# Side-chain replacements in a minibinder against the ribonuclease P protein component

The target was the ribonuclease P protein component: MLAGAHRITAGDDYKLVVRRGVRIVGPHLVTYLRRNPEKAPARFGFIVAKSIGGAVRRNRVRRRLKAASFALLGSTRPGTDVVIRALPSSTDAPWSILHAELSDALEKFQRTSGPSGAGKNQATIRLDR

The starting binder was: QFFFKSEKFFAADLVEKLVEAIEEIEENHKKPKEMIKKIVEFIKNNFGKKIIKKYFDFLLDLLEDMFEDDGDEFKKELIKLIKSLQ

In silico complex, binder last:
Amino acid sequence: MLAGAHRITAGDDYKLVVRRGVRIVGPHLVTYLRRNPEKAPARFGFIVAKSIGGAVRRNRVRRRLKAASFALLGSTRPGTDVVIRALPSSTDAPWSILHAELSDALEKFQRTSGPSGAGKNQATIRLDR
Amino acid sequence: QFFFKSEKFFAADLVEKLVEAIEEIEENHKKPKEMIKKIVEFIKNNFGKKIIKKYFDFLLDLLEDMFEDDGDEFKKELIKLIKSLQ
Repeated sequence: MLAGAHRITAGDDYKLVVRRGVRIVGPHLVTYLRRNPEKAPARFGFIVAKSIGGAVRRNRVRRRLKAASFALLGSTRPGTDVVIRALPSSTDAPWSILHAELSDALEKFQRTSGPSGAGKNQATIRLDR
Repeated sequence: QFFFKSEKFFAADLVEKLVEAIEEIEENHKKPKEMIKKIVEFIKNNFGKKIIKKYFDFLLDLLEDMFEDDGDEFKKELIKLIKSLQ
């Protein structure tokens, strides 16, 4: 399944990206990004906590983030692991806003990281405007 | 590549429309088989055969948590749609 190759499914992989990745904070999302130098395809994982809202609202946010990640797959370098944490404000944000915020996070990460994945670990970057 | 740019841009617009349609169907229908029919109809009316085949696994992944026990039925209907579009 092609979507499986682009999904982070293991808990340890999530933890590695969250703990060791670059953290980019926007108004609706916190995006954690880490280079995976083994030439793996780009992979996306999602964190939508129960504090966000009820099951229907959480599934809606998760589906929007899956769709946004798919739309950005072609502009995401291979060997990039991306974990996206939804903030409470994301439940009221239209897809286009979430898509743009994720796009900005990817652009900043890819601009500030070298081809070999020598970017800053655990750095925090805030998305402005 | 030039083609990747055009395909990426087109896919984003289509993905937005798909997500909006799915959310509307989910709000207005509670029976999984009825939702499957509506979503497959939307895909038929808005996607060409090549797009459906290319993004088949993405469509399954996008909706994996919506149909639970009826996920295999959605897959079967989507395959049936591809065959009918010759």

All structures and outcomes here came from computational prediction, and none was measured in an experiment.

1. In the p.Lys8Asn/p.Glu23Phe variant, the predicted interaction was greatly weakened relative to the starting design, the first reference. Binder Lys8 had rested against target Ser75, while Glu23, also on helix 1, had packed against target Arg60 and formed a salt bridge with Arg64. The variant could not be placed reliably on the target. Phenylalanine cannot form that bridge, although either replacement may have contributed.

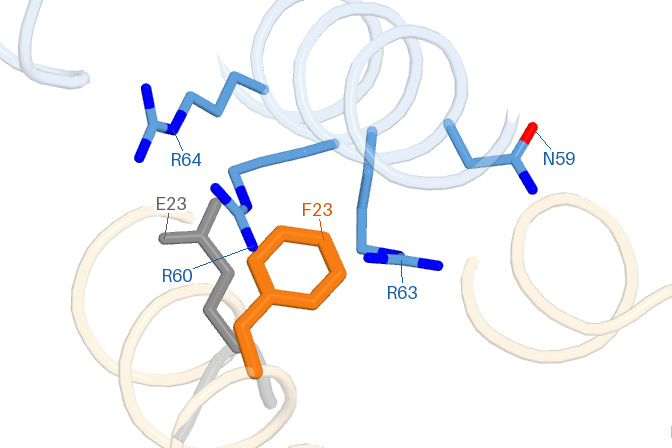
Binder p.Glu23Phe laid onto the reference pose near target Arg60, Arg63 and Arg64, with the old side chain gray, the new one orange and target residues blue. The close-ups each come from a single predicted structure, whose polar contacts are dashed; the text follows the consensus of the predictions, so the two can differ.

2. The binder bearing p.Glu23Gln was predicted to fall far short of the reference, and no dependable pose emerged. Glutamine keeps the length of glutamate but lacks its charge, so the starting interface seemed to lean heavily on the salt bridge to target Arg64.

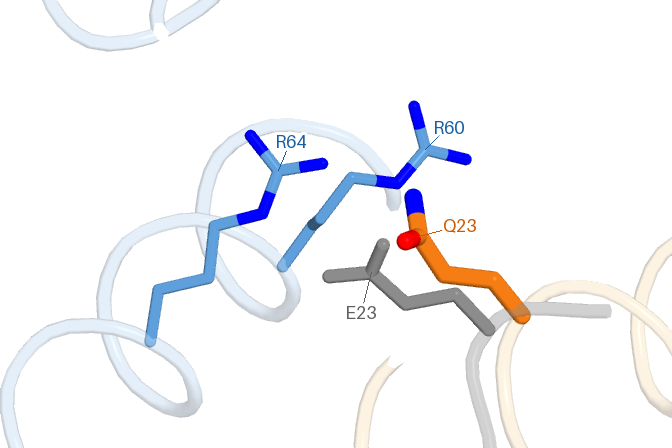
Binder p.Glu23Gln laid onto the reference pose, with target Arg60 and Arg64.

3. With p.Val15Tyr, predicted affinity dropped sharply. Binder Val15, on helix 1, had sat against a hydrophobic patch formed by target Ala67, Phe70 and Trp95. The variant found no convincing placement, probably because a rigid aromatic ring was too bulky for the space valine had filled.

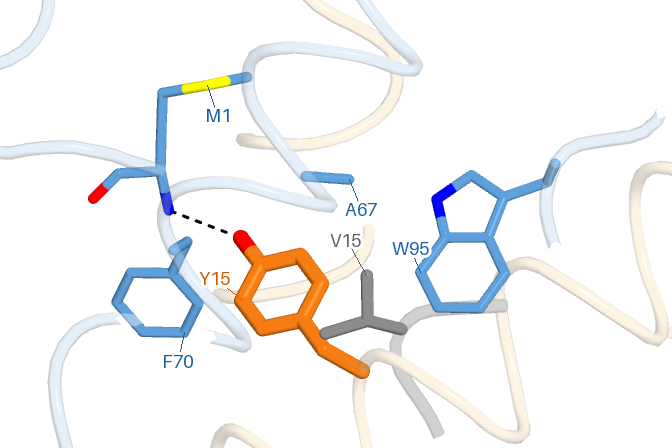
Binder p.Val15Tyr with target Met1, Ala67, Phe70 and Trp95.

4. As a variant of the reference, p.Lys54Gly was a stronger predicted binder and became the new reference. Lys54, on binder helix 3, had made no consistent contact, and glycine only grazed target Met1, so the contacts did not explain the gain. Removing a positive charge may have helped against this arginine-rich surface.

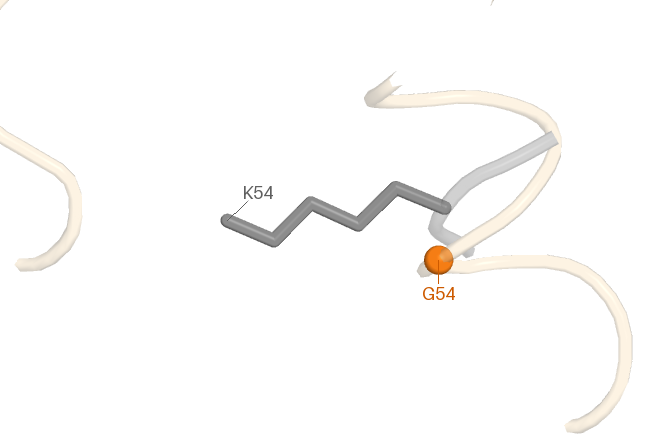
Binder p.Lys54Gly, with no target residue near enough to be drawn.

5. The p.Glu16Arg/p.Glu23Ile variant was predicted to be severely detrimental, and its position on the target was uncertain. Binder Glu16 had lain against target Trp95, and Glu23 had paired with target Arg64. Together the replacements removed two negative charges and added a positive one, plausibly a poor match for a basic site.

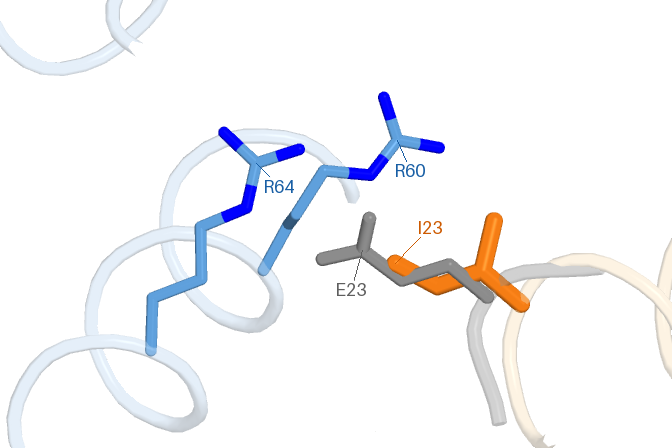
Binder p.Glu23Ile laid onto the reference pose, with target Arg60 and Arg64.

6. In terms of predicted binding, p.Glu26Tyr/p.Tyr55Pro/p.Leu62Glu/p.Glu64Arg was a long step backward. Binder Glu26 and Glu64 had formed salt bridges with target Arg63 and Lys66, respectively. Binder Tyr55 had packed against target Phe70, and Leu62 against target Arg63 and Ala67. No reliable complex was obtained. The variant gave up both bridging carboxylates, put a charge at a nonpolar contact and introduced proline into helix 3, so no single cause could be assigned.

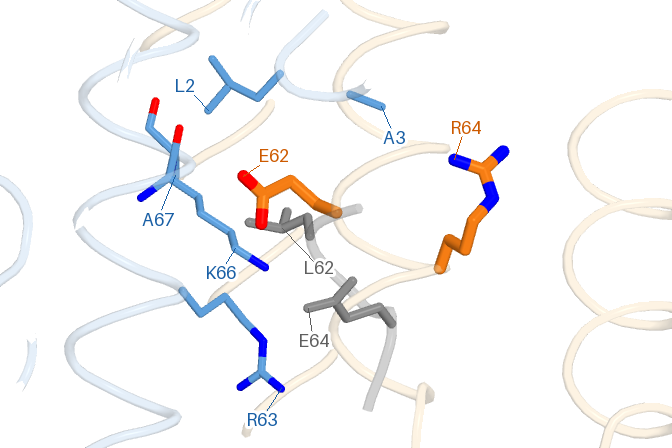
Binder p.Leu62Glu/p.Glu64Arg laid onto the reference pose, with target Arg63, Lys66 and Ala67.

7. In the p.Val19Ser variant, the modelled interaction was much weaker, with no trustworthy pose. Binder Val19, one helical turn from Val15, had packed against target Trp95. Serine is smaller and polar, and presumably could not supply the nonpolar surface that the indole ring needed.

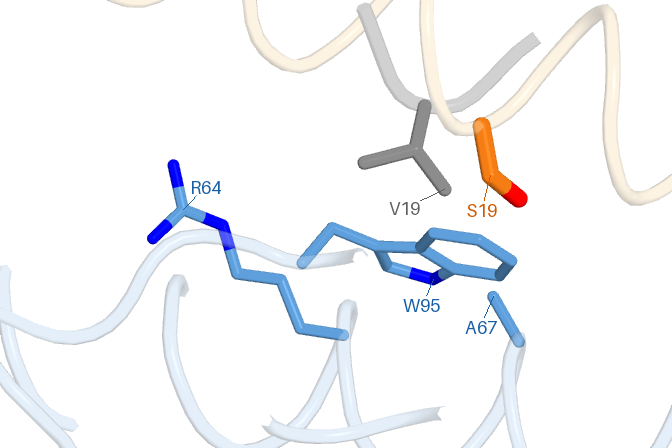
Binder p.Val19Ser with target Arg64, Ala67 and Trp95.

8. The binder bearing p.Leu62Tyr/p.Leu63Tyr performed far below the reference in the prediction. Binder Tyr62 still packed against target Arg63 and Ala67 but lacked the backbone hydrogen bond Leu62 had made to Arg63. Binder Tyr63 leaned on that same arginine, which the leucine had only brushed. Elsewhere, binder Phe10 reached target Phe70 and binder Glu64 paired with target Arg7, while binder Ile22, Glu23 and Tyr55 lost their packing against target Arg63, Arg60 and Phe70, respectively. The two larger rings apparently disturbed the fit of both contacting helices.

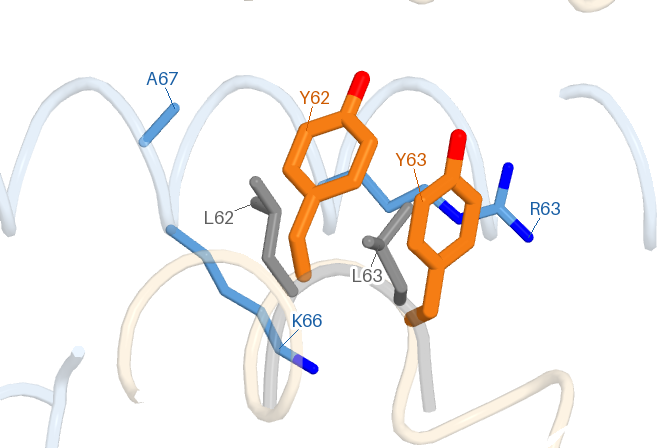
Binder p.Leu62Tyr/p.Leu63Tyr with target Arg63, Lys66 and Ala67.

9. With p.Val15Met/p.Tyr55Glu, predicted affinity went down. Binder Met15 kept valine's contacts with target Ala67, Ala71 and Trp95 but missed Phe70, and binder Glu55 made no lasting contact where tyrosine had met that ring. Binder Phe10 now touched target Phe70 and binder Asp65 touched target Asn59, while Leu62 lost its backbone hydrogen bond. Both replaced positions had let go of Phe70, a likely source of the decline, though their shares could not be separated.

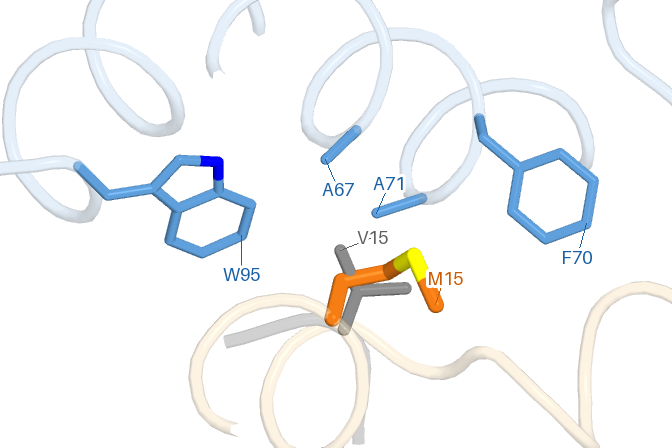
Binder p.Val15Met with target Ala67, Phe70, Ala71 and Trp95.

10. As a variant of the reference, p.Glu23Gln/p.Met66Asp was a far weaker predicted binder and could not be positioned with confidence. Binder Met66, on helix 3, had only skimmed target Arg63. Because p.Glu23Gln alone had been very damaging in the starting design, losing the bridge to target Arg64 may have been enough, leaving the effect of aspartate unknown.

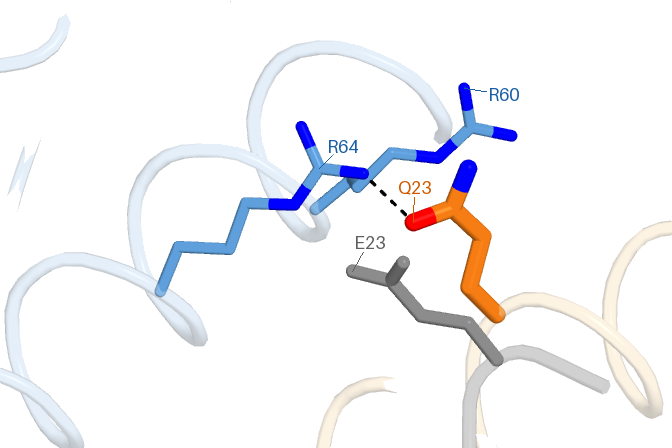
Binder p.Glu23Gln laid onto the reference pose, with target Arg60 and Arg64.

11. The p.Phe3Asn/p.Phe4Trp/p.Glu20Asn/p.Tyr55Met variant was predicted to be beneficial and took over as the reference. Binder Met55 packed against target Phe70 as tyrosine had, suggesting that a flexible nonpolar chain could serve there. Binder Trp4, at the start of helix 1, lightly touched target Gly74, whereas Phe4 had made no stable contact. Binder positions 3 and 20 had no persistent contacts before or after, and Ile22 lost its packing against target Arg63. These small changes did not account for the gain, and no one replacement could be credited.

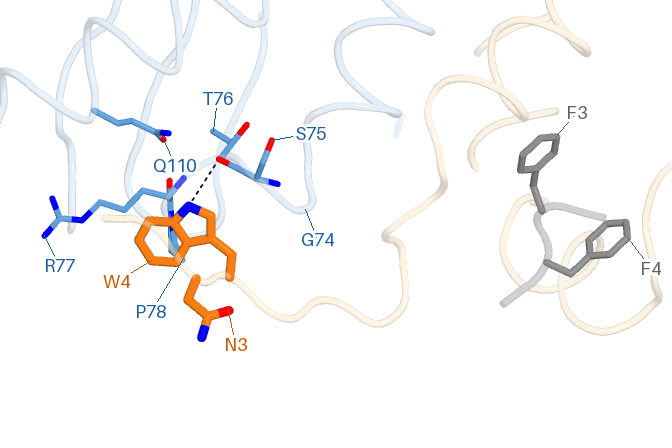
Binder p.Phe3Asn/p.Phe4Trp near target Gly74 and Ser75, with the old binder laid onto the new pose.

12. In terms of predicted binding, p.Glu23Gln was neither a gain nor a loss on this reference, which was retained. Binder Gln23 still packed against target Arg60 and made a hydrogen bond to Arg64 in place of the salt bridge. The same replacement had been very costly in the starting design. The changes accumulated since then may have steadied the complex enough for a neutral polar partner to suffice.

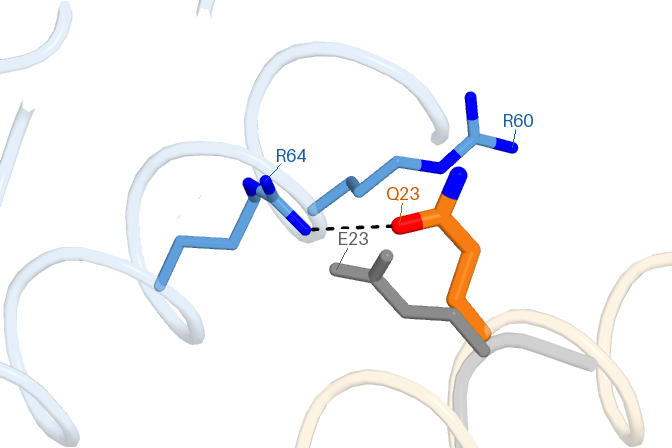
Binder p.Glu23Gln with target Arg60 and Arg64.

13. In the p.Val15Ile/p.Glu23Asp variant, the predicted interaction was preserved, and the reference stayed unchanged. Binder Ile15 met target Ala67, Phe70, Ala71 and Trp95, just as valine had. The shorter Asp23 gave up packing against target Arg60 but formed salt bridges with Arg63 and Arg64, and binder Ile22 regained its contact with target Arg63. The arginine cluster seemed able to accommodate either acid, although opposing effects of the two replacements could not be excluded.

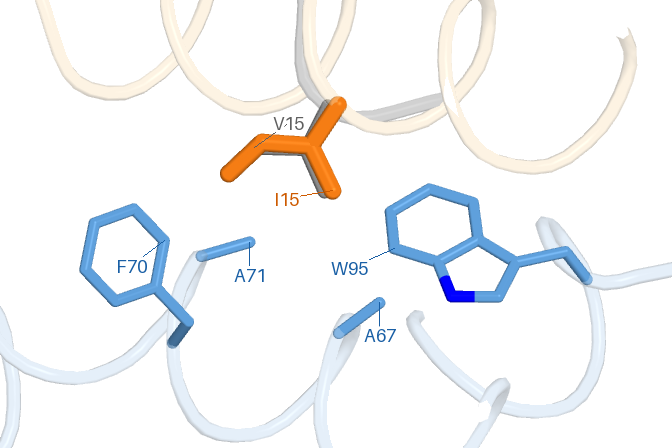
Binder p.Val15Ile with target Ala67, Phe70, Ala71 and Trp95.

14. The binder bearing p.Glu7Ser/p.Val15Ile was predicted to outperform the reference and replaced it. Binder position 7, on helix 1, made no regular contact as either glutamate or serine, and Ile15 kept valine's partners. Isoleucine retains the branched shape with one extra carbon and may have filled the hydrophobic patch better. However, it had brought no net gain alongside p.Glu23Asp, so the improvement could be assigned only to the pair.

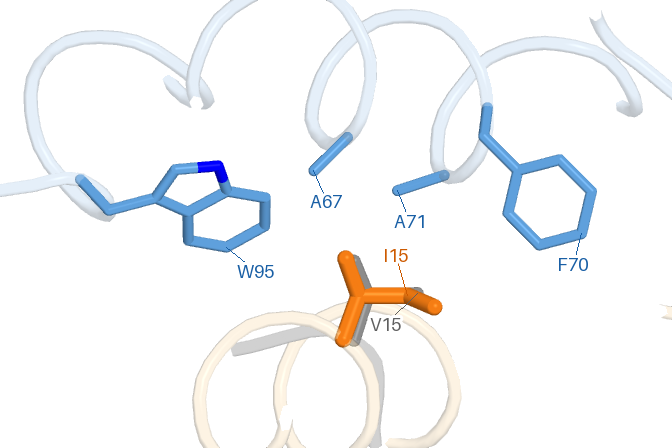
Binder p.Val15Ile against target Ala67, Phe70, Ala71 and Trp95.

15. With p.Ile15Val/p.Glu16Lys/p.Glu26Lys/p.Leu62Phe, predicted affinity fell steeply and no credible pose remained. Valine had already fitted at binder position 15, making it an unlikely main cause. The lysines reversed the charges of binder Glu16, beside target Trp95, and Glu26, the salt-bridge partner of target Arg63. Binder Phe62 also added bulk where leucine had packed against that arginine. Repulsion and crowding were both plausible.

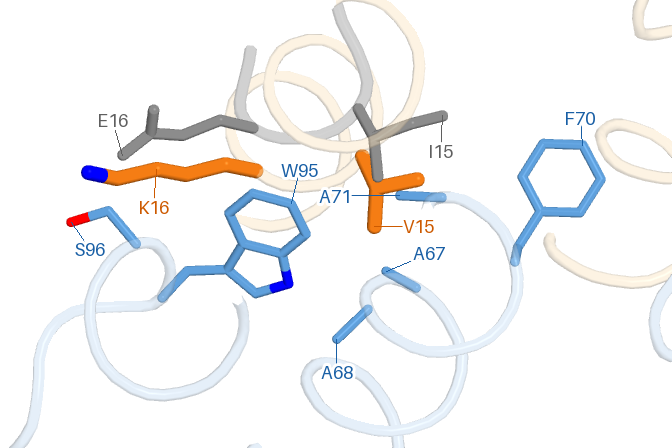
Binder p.Ile15Val/p.Glu16Lys laid onto the reference pose, with target Ala67, Phe70, Ala71 and Trp95.

16. As a variant of the reference, p.Glu23Ile was a much weaker predicted binder. Binder Ile23 packed against target Arg64 but could not bridge to it, and the contact with Arg60 disappeared. The pose shifted, and on the other contacting helix binder Asp61 lost its packing and salt bridge with target Lys66. Since glutamine had been tolerated in a closely related reference, a polar partner for Arg64 appeared to help hold the whole binder in register.

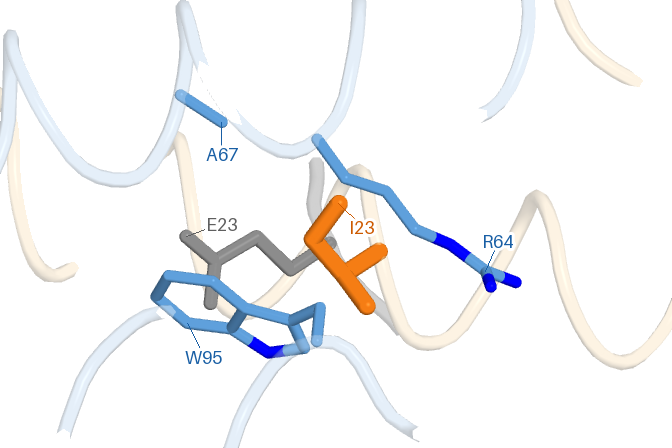
Binder p.Glu23Ile near target Arg64, Ala67 and Trp95, with the old binder laid onto the new pose.

The best design was variant 14, which carried p.Phe3Asn/p.Phe4Trp/p.Glu7Ser/p.Val15Ile/p.Glu20Asn/p.Lys54Gly/p.Tyr55Met. Its interface was modelled with confidence, and it was predicted to bind far better than the starting design.

Its sequence was: QFNWKSSKFFAADLIEKLVNAIEEIEENHKKPKEMIKKIVEFIKNNFGKKIIKGMFDFLLDLLEDMFEDDGDEFKKELIKLIKSLQ

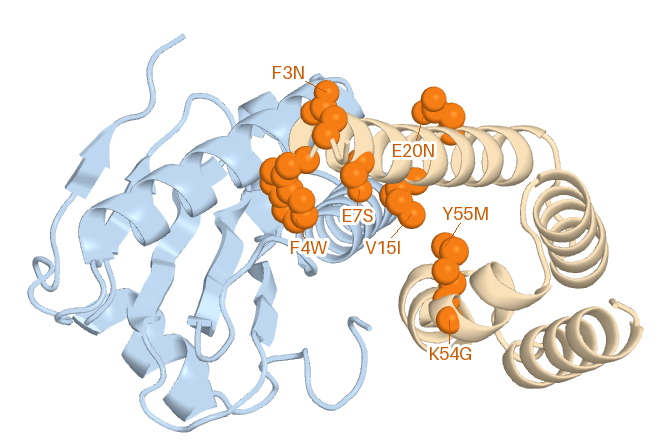
The final complex, with the target pale blue, the binder pale orange and the side chains that differ from the start as orange spheres.

The predictions favored a binder that covered the target's hydrophobic patch and met the neighboring basic residues with acids. Target Ala67, Phe70, Ala71 and Trp95 were best served by a compact, branched side chain at binder position 15, isoleucine or valine. Binder Val19 and Glu16 lay against Trp95, while Phe58 and a methionine or tyrosine at position 55 covered Phe70.

On the charged side, binder Glu23 paired with target Arg64, Glu26 with Arg63, and Asp61 with Arg7 and Lys66, while binder Leu62 packed against Arg63. An acid was the safest choice at position 23, since glutamine was tolerated only in an improved background. Phe58 and Asp61 were never replaced, so their importance rested on contacts alone.

The predictions argued against tyrosine at binder position 15, serine at 19 and a nonpolar residue at 23. Positive charges at 16, 26 or 64, aromatic rings at 62, and proline or glutamate at 55 also appeared best avoided, although these were seen only in combination with other replacements.